Scientist: The target is an Rrf2 family transcriptional regulator from Verrucomicrobiota: MVKVSQKLEYACRAVVCLAKHYDGSTLVNLEDIAQQEDISASFLVQILNDLKRYGLVDSRRGKAGGYLLPRPPAKISLREVVQAIEPGLLTTPENCSGASGPAVNEIWRGLSKFVDERLGGLTLESMASETGEPMYFI

The starting binder is a nanobody, numbered sequentially along its chain: QVQLQESGGGLVQAGGSLRLSCAASGNISSIFMSGWYRQAPGKEREFVAGIFEGGTNYADSVKGRFTISRDNAKNTVYLQMNSLKPEDTAVYYCAAALRYKPDMYWGQGTQVTVSS

This is the structural model for those sequences.
């Protein structure tokens, strides 16, 4: 089964917070995200920097500075967030030694594909809404 | 194993346009994100534009001026850069992130110089 790290769980909270405030232009400052989502400011900076390096958040400096999503929340999937923060989450072994290795690897690849498809079907909009589909393993 | 080759850089006057190209080869079926980054002298490499499953993303500093696109038949990603400013002067790097791999793959870079 997939284990969700603290970093990934916090990253999900941070981007959902940004999705809830999304209007295409309004920035959310670091302290507001940290307070609303109960994440230490120092860890949140690390997470937001990783997301920004991957192009999944944008930021602006200055007295009105902060963070925003670069696209509408309906166009950003949880799969994109996982790729930015913990790309190894769904990795399966590349070699399959032994007489049973190929068959065992195919089982794990099938399960990983199922999880990948579910991640792609969960948008930040759906996660931010009261009627959004629940995460099966968060 | 992905190899990326940029082209199309050069010298251009402010207000002008350039189009960068990035040809991908190798294990390209695993590419999750293709994008452009840039690095000015003495600065960190920064995100410029990317193509993701859910659409395209742009850094705020280039929105409305730059357009990223892809030609799947040629395995080539383009960056159309319009209304260029001296601040856009940098080495531009093509980048690819592979599905479920932690590291990004990079091209060798192409110089873009915008004179005032």
């Amino acid at each position: 089964m997939v284990k969700v790290s603290q970093k990934l769980e916090y990253a999900c909270r941070a981007v959902v917070c940004l999705a809830k405030h999304y209007d295409g232009s309004t920035l959310v400052n670091l302290e507001d995200i940290a307070q609303q989502e109960d994440i230490s400011a120092s860890f949140l900076v690390q997470i937001l920097n990783d997301l920004k390096r991957y192009g999944l958040v944008d930021s602006r400096r200055g007295k009105a500075g902060g963070y925003l999503l670069p696209r509408p929340p309906a166009k950003i999937s949880l799969r994109e967030v996982v790729q930015a923060i913990e790309p190894g989450l769904l990795t399966t072994p590349e070699n399959c030694s032994g007489a049973s290795g190929p068959a065992v690897n195919e089982i794990w690849r099938g399960l990983s594909k199922f999880v990948d498809e579910r991640l792609g079907g969960l948008t930040l909009e759906s996660m931010a809404s009261e009627t959004g589909e629940p995460m099966y393993f968060i | 194993q992905v190899q990326l080759q940029e082209s199309g850089g050069g010298l251009v006057q402010a207000g002008g346009s350039l189009r960068l190209s990035c040809a991908a080869s190798g294990n390209i079926s695993s590419i999750f994100m293709s994008g452009w980054y840039r690095q000015a002298p003495g600065k960190e490499r920064e995100f410029v534009a990317g193509i993701f499953e859910g659409g395209t993303n742009y850094a705020d500093s280039v929105k409305g001026r730059f357009t990223i696109s892809r030609d799947n038949a040629k395995n080539t990603v383009y960056l159309q850069m319009n209304s260029l400013k001296p601040e856009d002067t940098a080495v531009y790097y093509c980048a690819a992130a592979l599905r479920y791999k932690p590291d990004m793959y990079w091209g060798q870079g192409t110089q873009v110089t915008v004179s005032s």

Where do they meet?

Colleague: On a largely helical patch of the target around Tyr54, Arg79, Glu80, Gln83 and Asp116, bordered by loops carrying Arg71 and Leu90. All three CDRs and some framework residues take part. The structures are computed, and each binding change comes from a model's assessment of the interface, not from measurement. Each mutant is compared with the parent, the best design so far.

Scientist: Take A59V with R99K. Binder Ala59 in CDR2 grazes target Asp58. Binder Arg99 in CDR3 forms a salt bridge with target Asp116, close to the like-charged Arg79.

Colleague: This mutant is predicted to bind far better and becomes the parent. Both new residues repeat the old contacts. Elsewhere, binder Phe52 shifts its packing from target Glu80 to Gly55, and binder Gly54 gains a backbone hydrogen bond to Glu80. CDR2 may sit more comfortably, but the contacts hardly explain so large a gain.

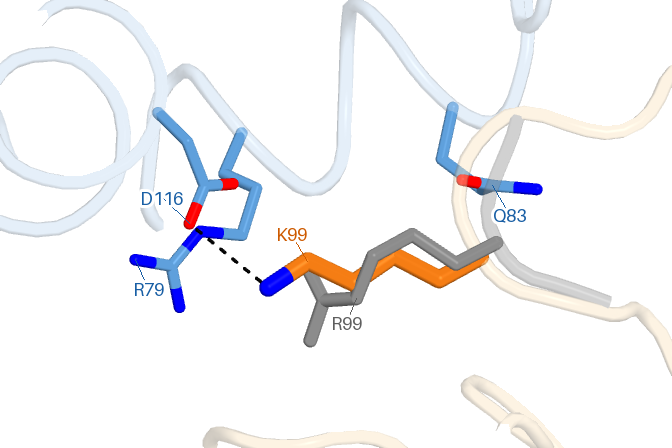
R99K near target Arg79, Gln83 and Asp116, with the old side chain gray, the new one orange and target residues blue. These views use one predicted model apiece and draw its polar contacts as dashes; the text counts only contacts that most of the models share.

Scientist: What about G55D? Binder Gly55, in CDR2, only brushes target Arg71.

Colleague: Predicted binding is far worse, and the model cannot place the binder reliably. The loop may need glycine's flexibility, or the added acid may be repelled by target Glu80.

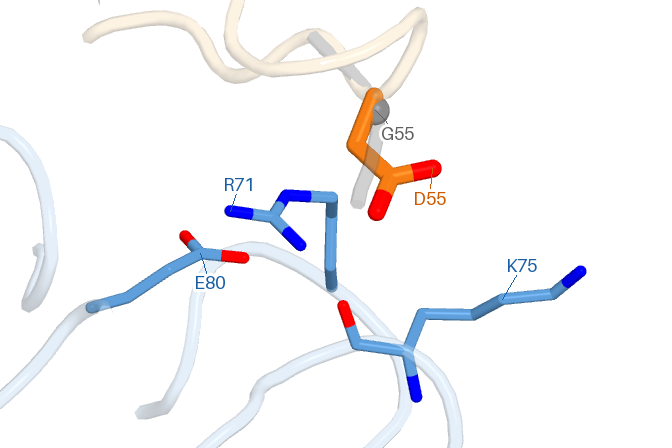
G55D laid onto the parent's pose, with target Arg71, Lys75 and Glu80.

Scientist: And A97L with P102A, in CDR3? Binder Ala97 lightly touches target Tyr54 and Gln83, and binder Pro102 skims target Pro87.

Colleague: The pair is predicted to bind worse, so the parent stays. Leu97 packs against target Tyr54 and Gln83, and binder Met104 gains contact with Tyr54, but binder Met33 and Phe52 lose theirs. Leucine may displace useful neighbors, though losing proline's rigidity could also matter.

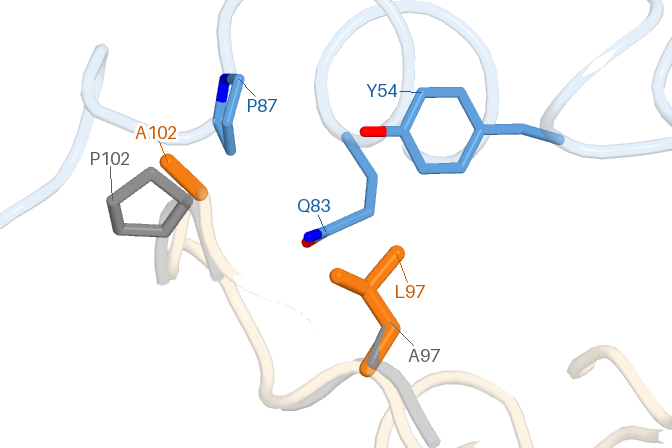
A97L and P102A with target Tyr54, Gln83 and Pro87.

Scientist: How about F52M with Y100S? Binder Phe52 lies against target Tyr54, Gly55 and Leu56. Binder Tyr100 packs on target Leu90 and Asp116, hydrogen-bonds to Asp116, and makes backbone bonds to Gln83 and Thr91.

Colleague: Far worse, by prediction, with no dependable placement. Removing both rings probably costs too much packing, though their shares can't be separated.

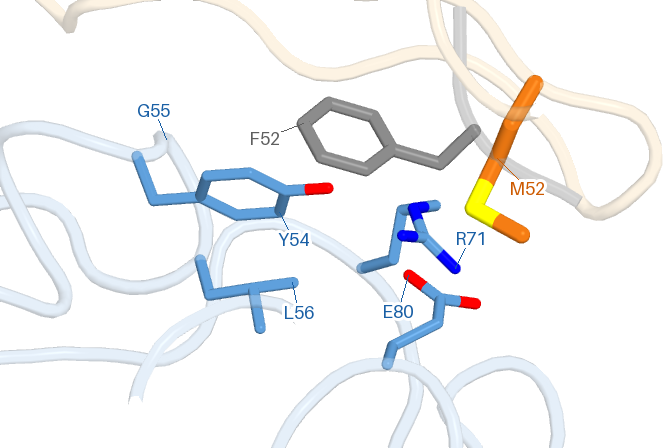
F52M laid onto the parent's pose, with target Tyr54, Gly55 and Leu56.

Scientist: Suppose Y100L comes with P102L, changing that same tyrosine and the binder proline beside target Pro87.

Colleague: That mutant is also predicted to bind far worse, and its position is uncertain. Leucine is hydrophobic but has neither tyrosine's flat ring nor its hydroxyl. Replacing the proline may also loosen CDR3.

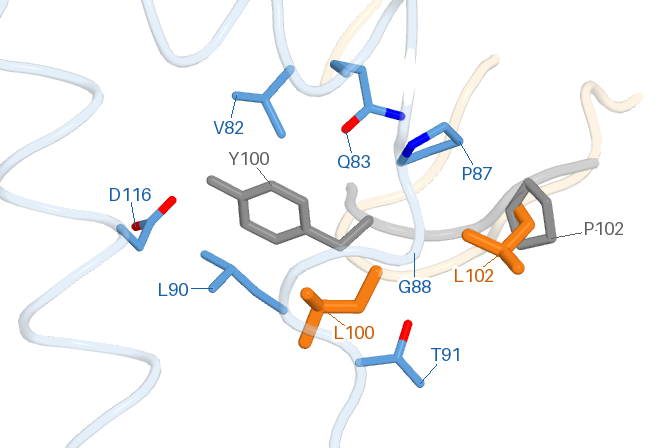
Y100L and P102L laid onto the parent's pose, with target Pro87, Leu90 and Asp116.

Scientist: What of F52Y with G54D? Binder Phe52 rests on target residues 54 to 56, while binder Gly54's backbone hydrogen-bonds to target Arg71 and Glu80.

Colleague: The prediction is far worse binding, without a trustworthy pose. Aspartate would bring negative charge near target Glu80, and the extra hydroxyl at binder position 52 may lack room. Either could be responsible.

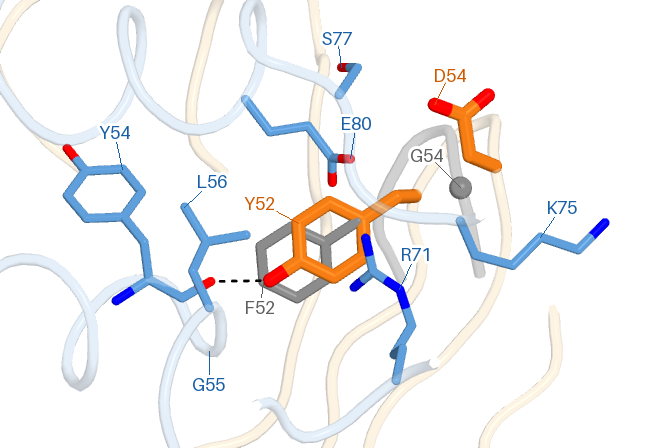
F52Y and G54D with target Tyr54, Leu56, Arg71 and Glu80.

Scientist: And F52Y with N57V? Binder Asn57, also in CDR2, packs against target Pro70 and Arg71 and hydrogen-bonds to Arg71 and the target's Gly55 backbone.

Colleague: Again the mutant is predicted to bind far worse, with no clear docking. Valine cannot make asparagine's side-chain hydrogen bonds, but F52Y appears in both of these mutants and remains a suspect.

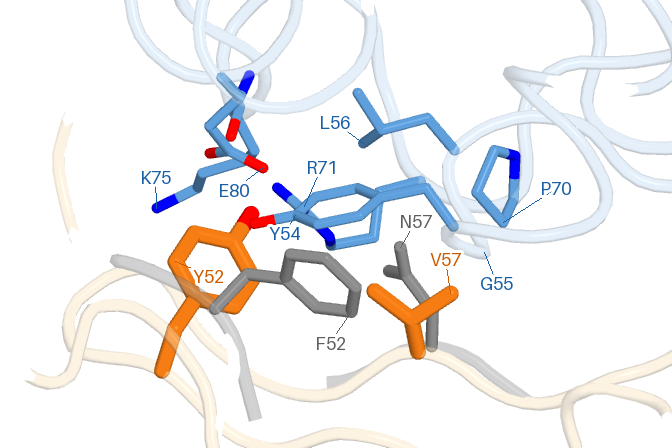
N57V and F52Y laid onto the parent's pose, with target Gly55, Pro70 and Arg71.

Scientist: Consider E53A with G54W. Binder Glu53 forms a salt bridge with target Arg79, hydrogen-bonds to Ser77, and packs on Arg79 and the like-charged Glu80. Binder Gly54 makes those backbone bonds next door.

Colleague: Modelled binding is far worse, and the pose is unreliable. Alanine cannot form the salt bridge, and tryptophan probably crowds a spot where the backbone approaches the target closely.

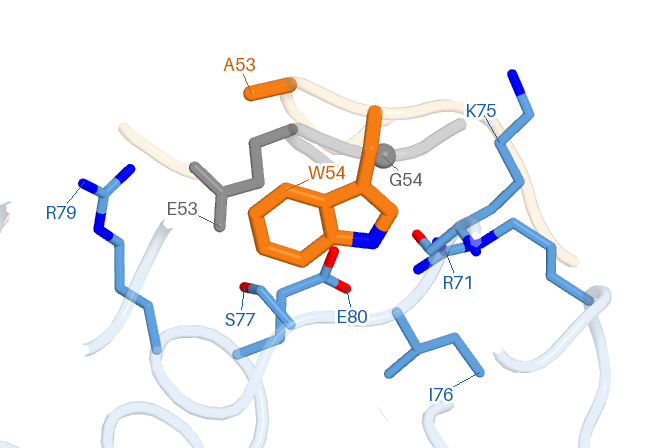
G54W and E53A laid onto the parent's pose, with target Arg71, Ser77, Arg79 and Glu80.

Scientist: What if G54W comes with E53K, reversing the charge facing target Arg79?

Colleague: It too is predicted to bind far worse, with no convincing placement. Lysine could be repelled by Arg79, though the shared tryptophan might account for both results.

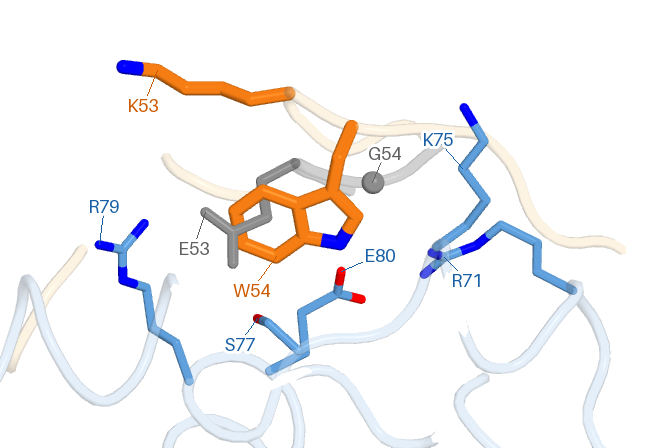
G54W and E53K laid onto the parent's pose, with target Arg71, Arg79 and Glu80.

Scientist: How does F32H with N57Q fare? Binder Phe32, in CDR1, covers target Arg79, Glu80 and Gln83, and binder Asn57 bonds to target Gly55 and Arg71.

Colleague: The model expects far worse binding and finds no firm pose. Glutamine may overshoot asparagine's partners, while histidine offers a smaller, more polar packing surface.

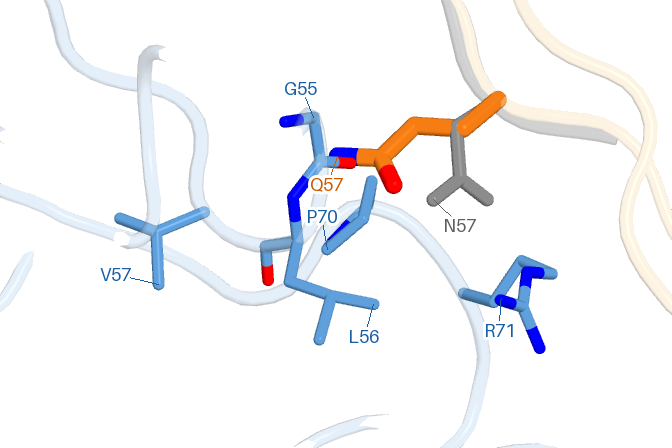
N57Q laid onto the parent's pose, with target Gly55, Pro70 and Arg71.

Scientist: And E53D alone, shortening the binder acid that reaches target Arg79, Ser77 and Glu80?

Colleague: It is predicted to bind far worse. Asp53 keeps the salt bridge but loses the Ser77 bond and its packing, while binder Gly54 loses its bond to target Glu80. Charge alone seems insufficient, perhaps because the shorter side chain pulls CDR2 out of register.

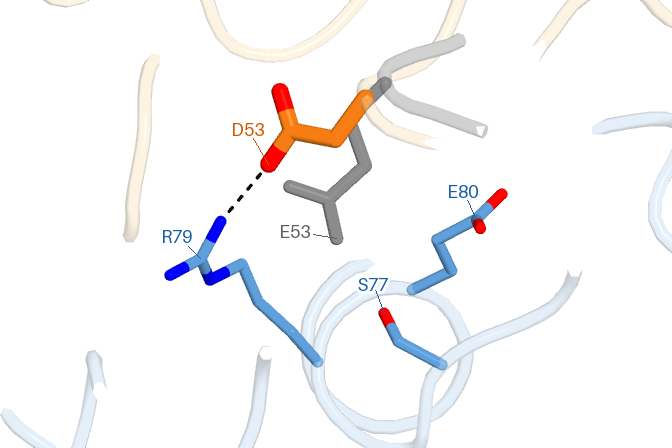
E53D with target Ser77, Arg79 and Glu80.

Scientist: What about G54D with G55D? Both binder glycines lie by target Arg71, and Gly54 also bonds to target Glu80.

Colleague: Predicted binding is far worse, with no credible pose, so the parent is still the A59V/R99K mutant. Adjacent aspartates plausibly strain the loop and repel the target's Glu80.

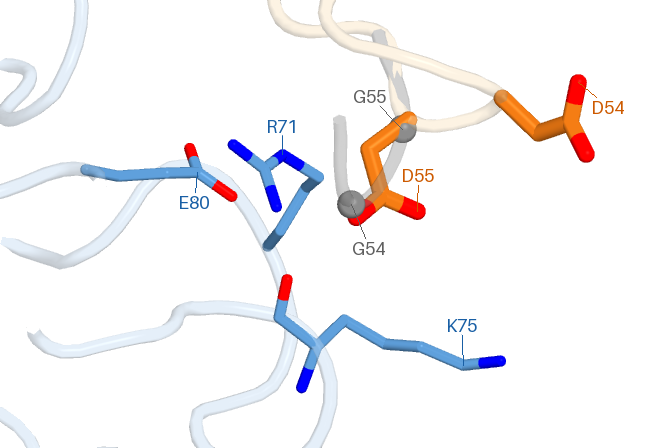
G54D and G55D laid onto the parent's pose, with target Arg71, Lys75 and Glu80.

Scientist: Now M33F. Binder Met33, in CDR1, leans on target Tyr54.

Colleague: This one is predicted to bind better and becomes the parent. Phe33 keeps that contact, probably offering the tyrosine a broader, stiffer surface. Binder Thr56 gains a backbone bond to target Arg71, and binder Asn57 bonds to Tyr54's backbone. Binder Glu53 loses its Ser77 bond and its packing on Arg79, so those target contacts appear dispensable here.

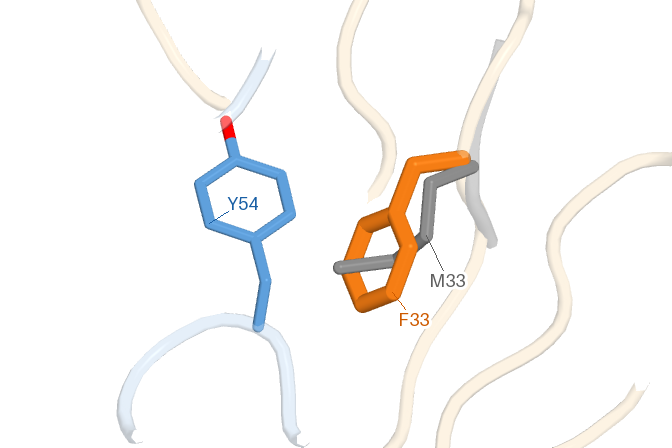
M33F with target Tyr54.

Scientist: What does G55D do in this parent, where binder Gly55 still grazes target Arg71?

Colleague: The mutant is predicted to bind worse and is set aside. This time there is a pose, with Asp55 near the like-charged target Glu80. The hydrogen bonds from binder Gly54 to target Arg71 and from binder Asn57 to target Tyr54 disappear. Repulsion and loop distortion would fit both G55D results.

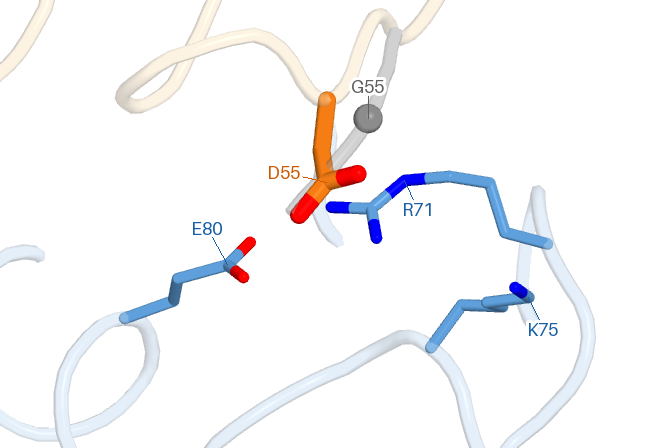
G55D with target Arg71, Lys75 and Glu80.

Scientist: And Y58V with M104F? Binder Tyr58 in CDR2 just brushes target Asp58, while binder Met104 in CDR3 packs against target Tyr54.

Colleague: Better binding is predicted, making this the parent. Val58 remains peripheral, whereas Phe104 packs on both Arg53 and Tyr54 of the target. The wider aromatic contact is a plausible reason, although neither substitution appears alone.

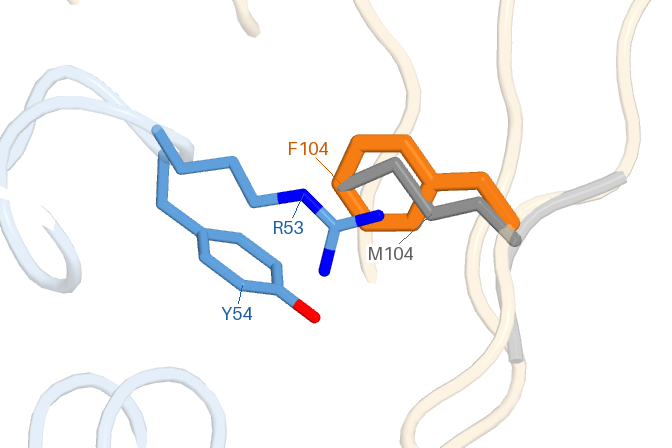
M104F with target Arg53 and Tyr54.

Scientist: How about F32L with F33R? Binder Phe32 covers target Arg79, Glu80 and Gln83, and binder Phe33 meets target Tyr54.

Colleague: Together they are predicted to bind far worse, and no reliable pose emerges. Arginine may put a charge where hydrophobic packing is preferred, and leucine offers less surface than the ring it replaces.

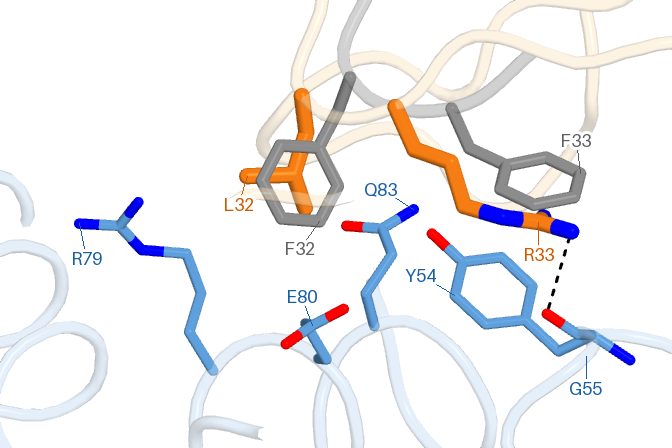
F32L and F33R laid onto the parent's pose, with target Tyr54, Arg79, Glu80 and Gln83.

Scientist: And F32G with Y100F? Binder Phe32 has those same contacts. Binder Tyr100 now packs on target Arg79, Val82, Leu90 and Asp116, with a hydrogen bond to Asp116 and a backbone bond to Gln83.

Colleague: The prediction is worse binding, so the parent stands. Gly32 makes no lasting contact. Phe100 still packs on target Leu90 and Asp116, but the hydrogen bond to Asp116 goes, as does binder Lys99's salt bridge. Both substitutions could contribute. Since a pose survives without Phe32, the partner substitutions may explain much of the trouble with F32H and F32L.

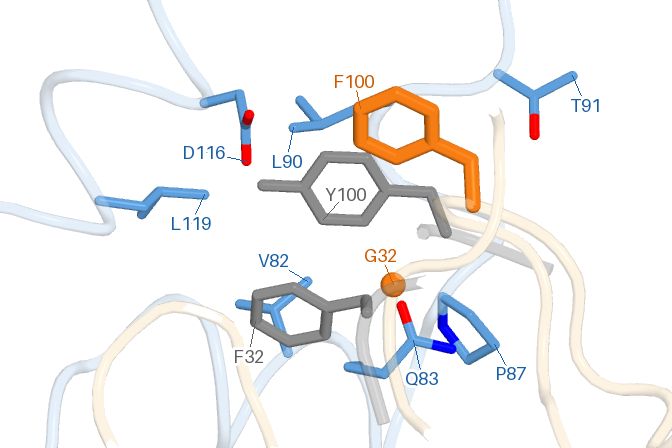
Y100F and F32G with target Gln83, Leu90, Thr91 and Asp116.

Scientist: Which design is best overall?

Colleague: The one carrying M33F, Y58V, A59V, R99K and M104F. It is predicted to bind far better than the start, with a confidently modelled interface: QVQLQESGGGLVQAGGSLRLSCAASGNISSIFFSGWYRQAPGKEREFVAGIFEGGTNVVDSVKGRFTISRDNAKNTVYLQMNSLKPEDTAVYYCAAALKYKPDFYWGQGTQVTVSS

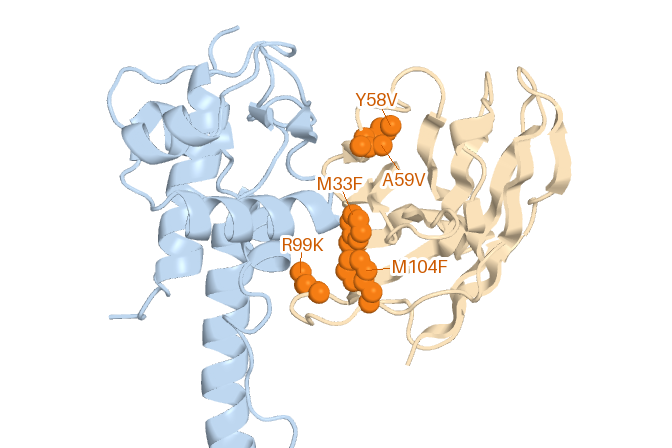
The final complex, with the target pale blue, the binder pale orange and side chains that differ from the start as orange spheres.

Scientist: So what does this target want from a binder?

Colleague: The predictions favor aromatic packing around target Tyr54, from phenylalanines at binder positions 33, 52 and 104, with a small residue at 97. They also favor Phe32 over the target's Arg79, Glu80 and Gln83, and Tyr100 with Lys99 at the target's Asp116. In CDR2, the preferred residues are Glu53 to reach target Arg79, glycines at 54 and 55, and Asn57 to bond with the target backbone and Arg71. Framework residues Tyr37, Phe47 and Asp60 add contacts, but their importance is untested.

The clearest things to avoid are shortening binder Glu53 and putting an acid at binder position 55. The paired substitutions also caution against bulk or charge at 54, arginine at 33 and loss of the ring at 100, though they cannot show which partner is responsible.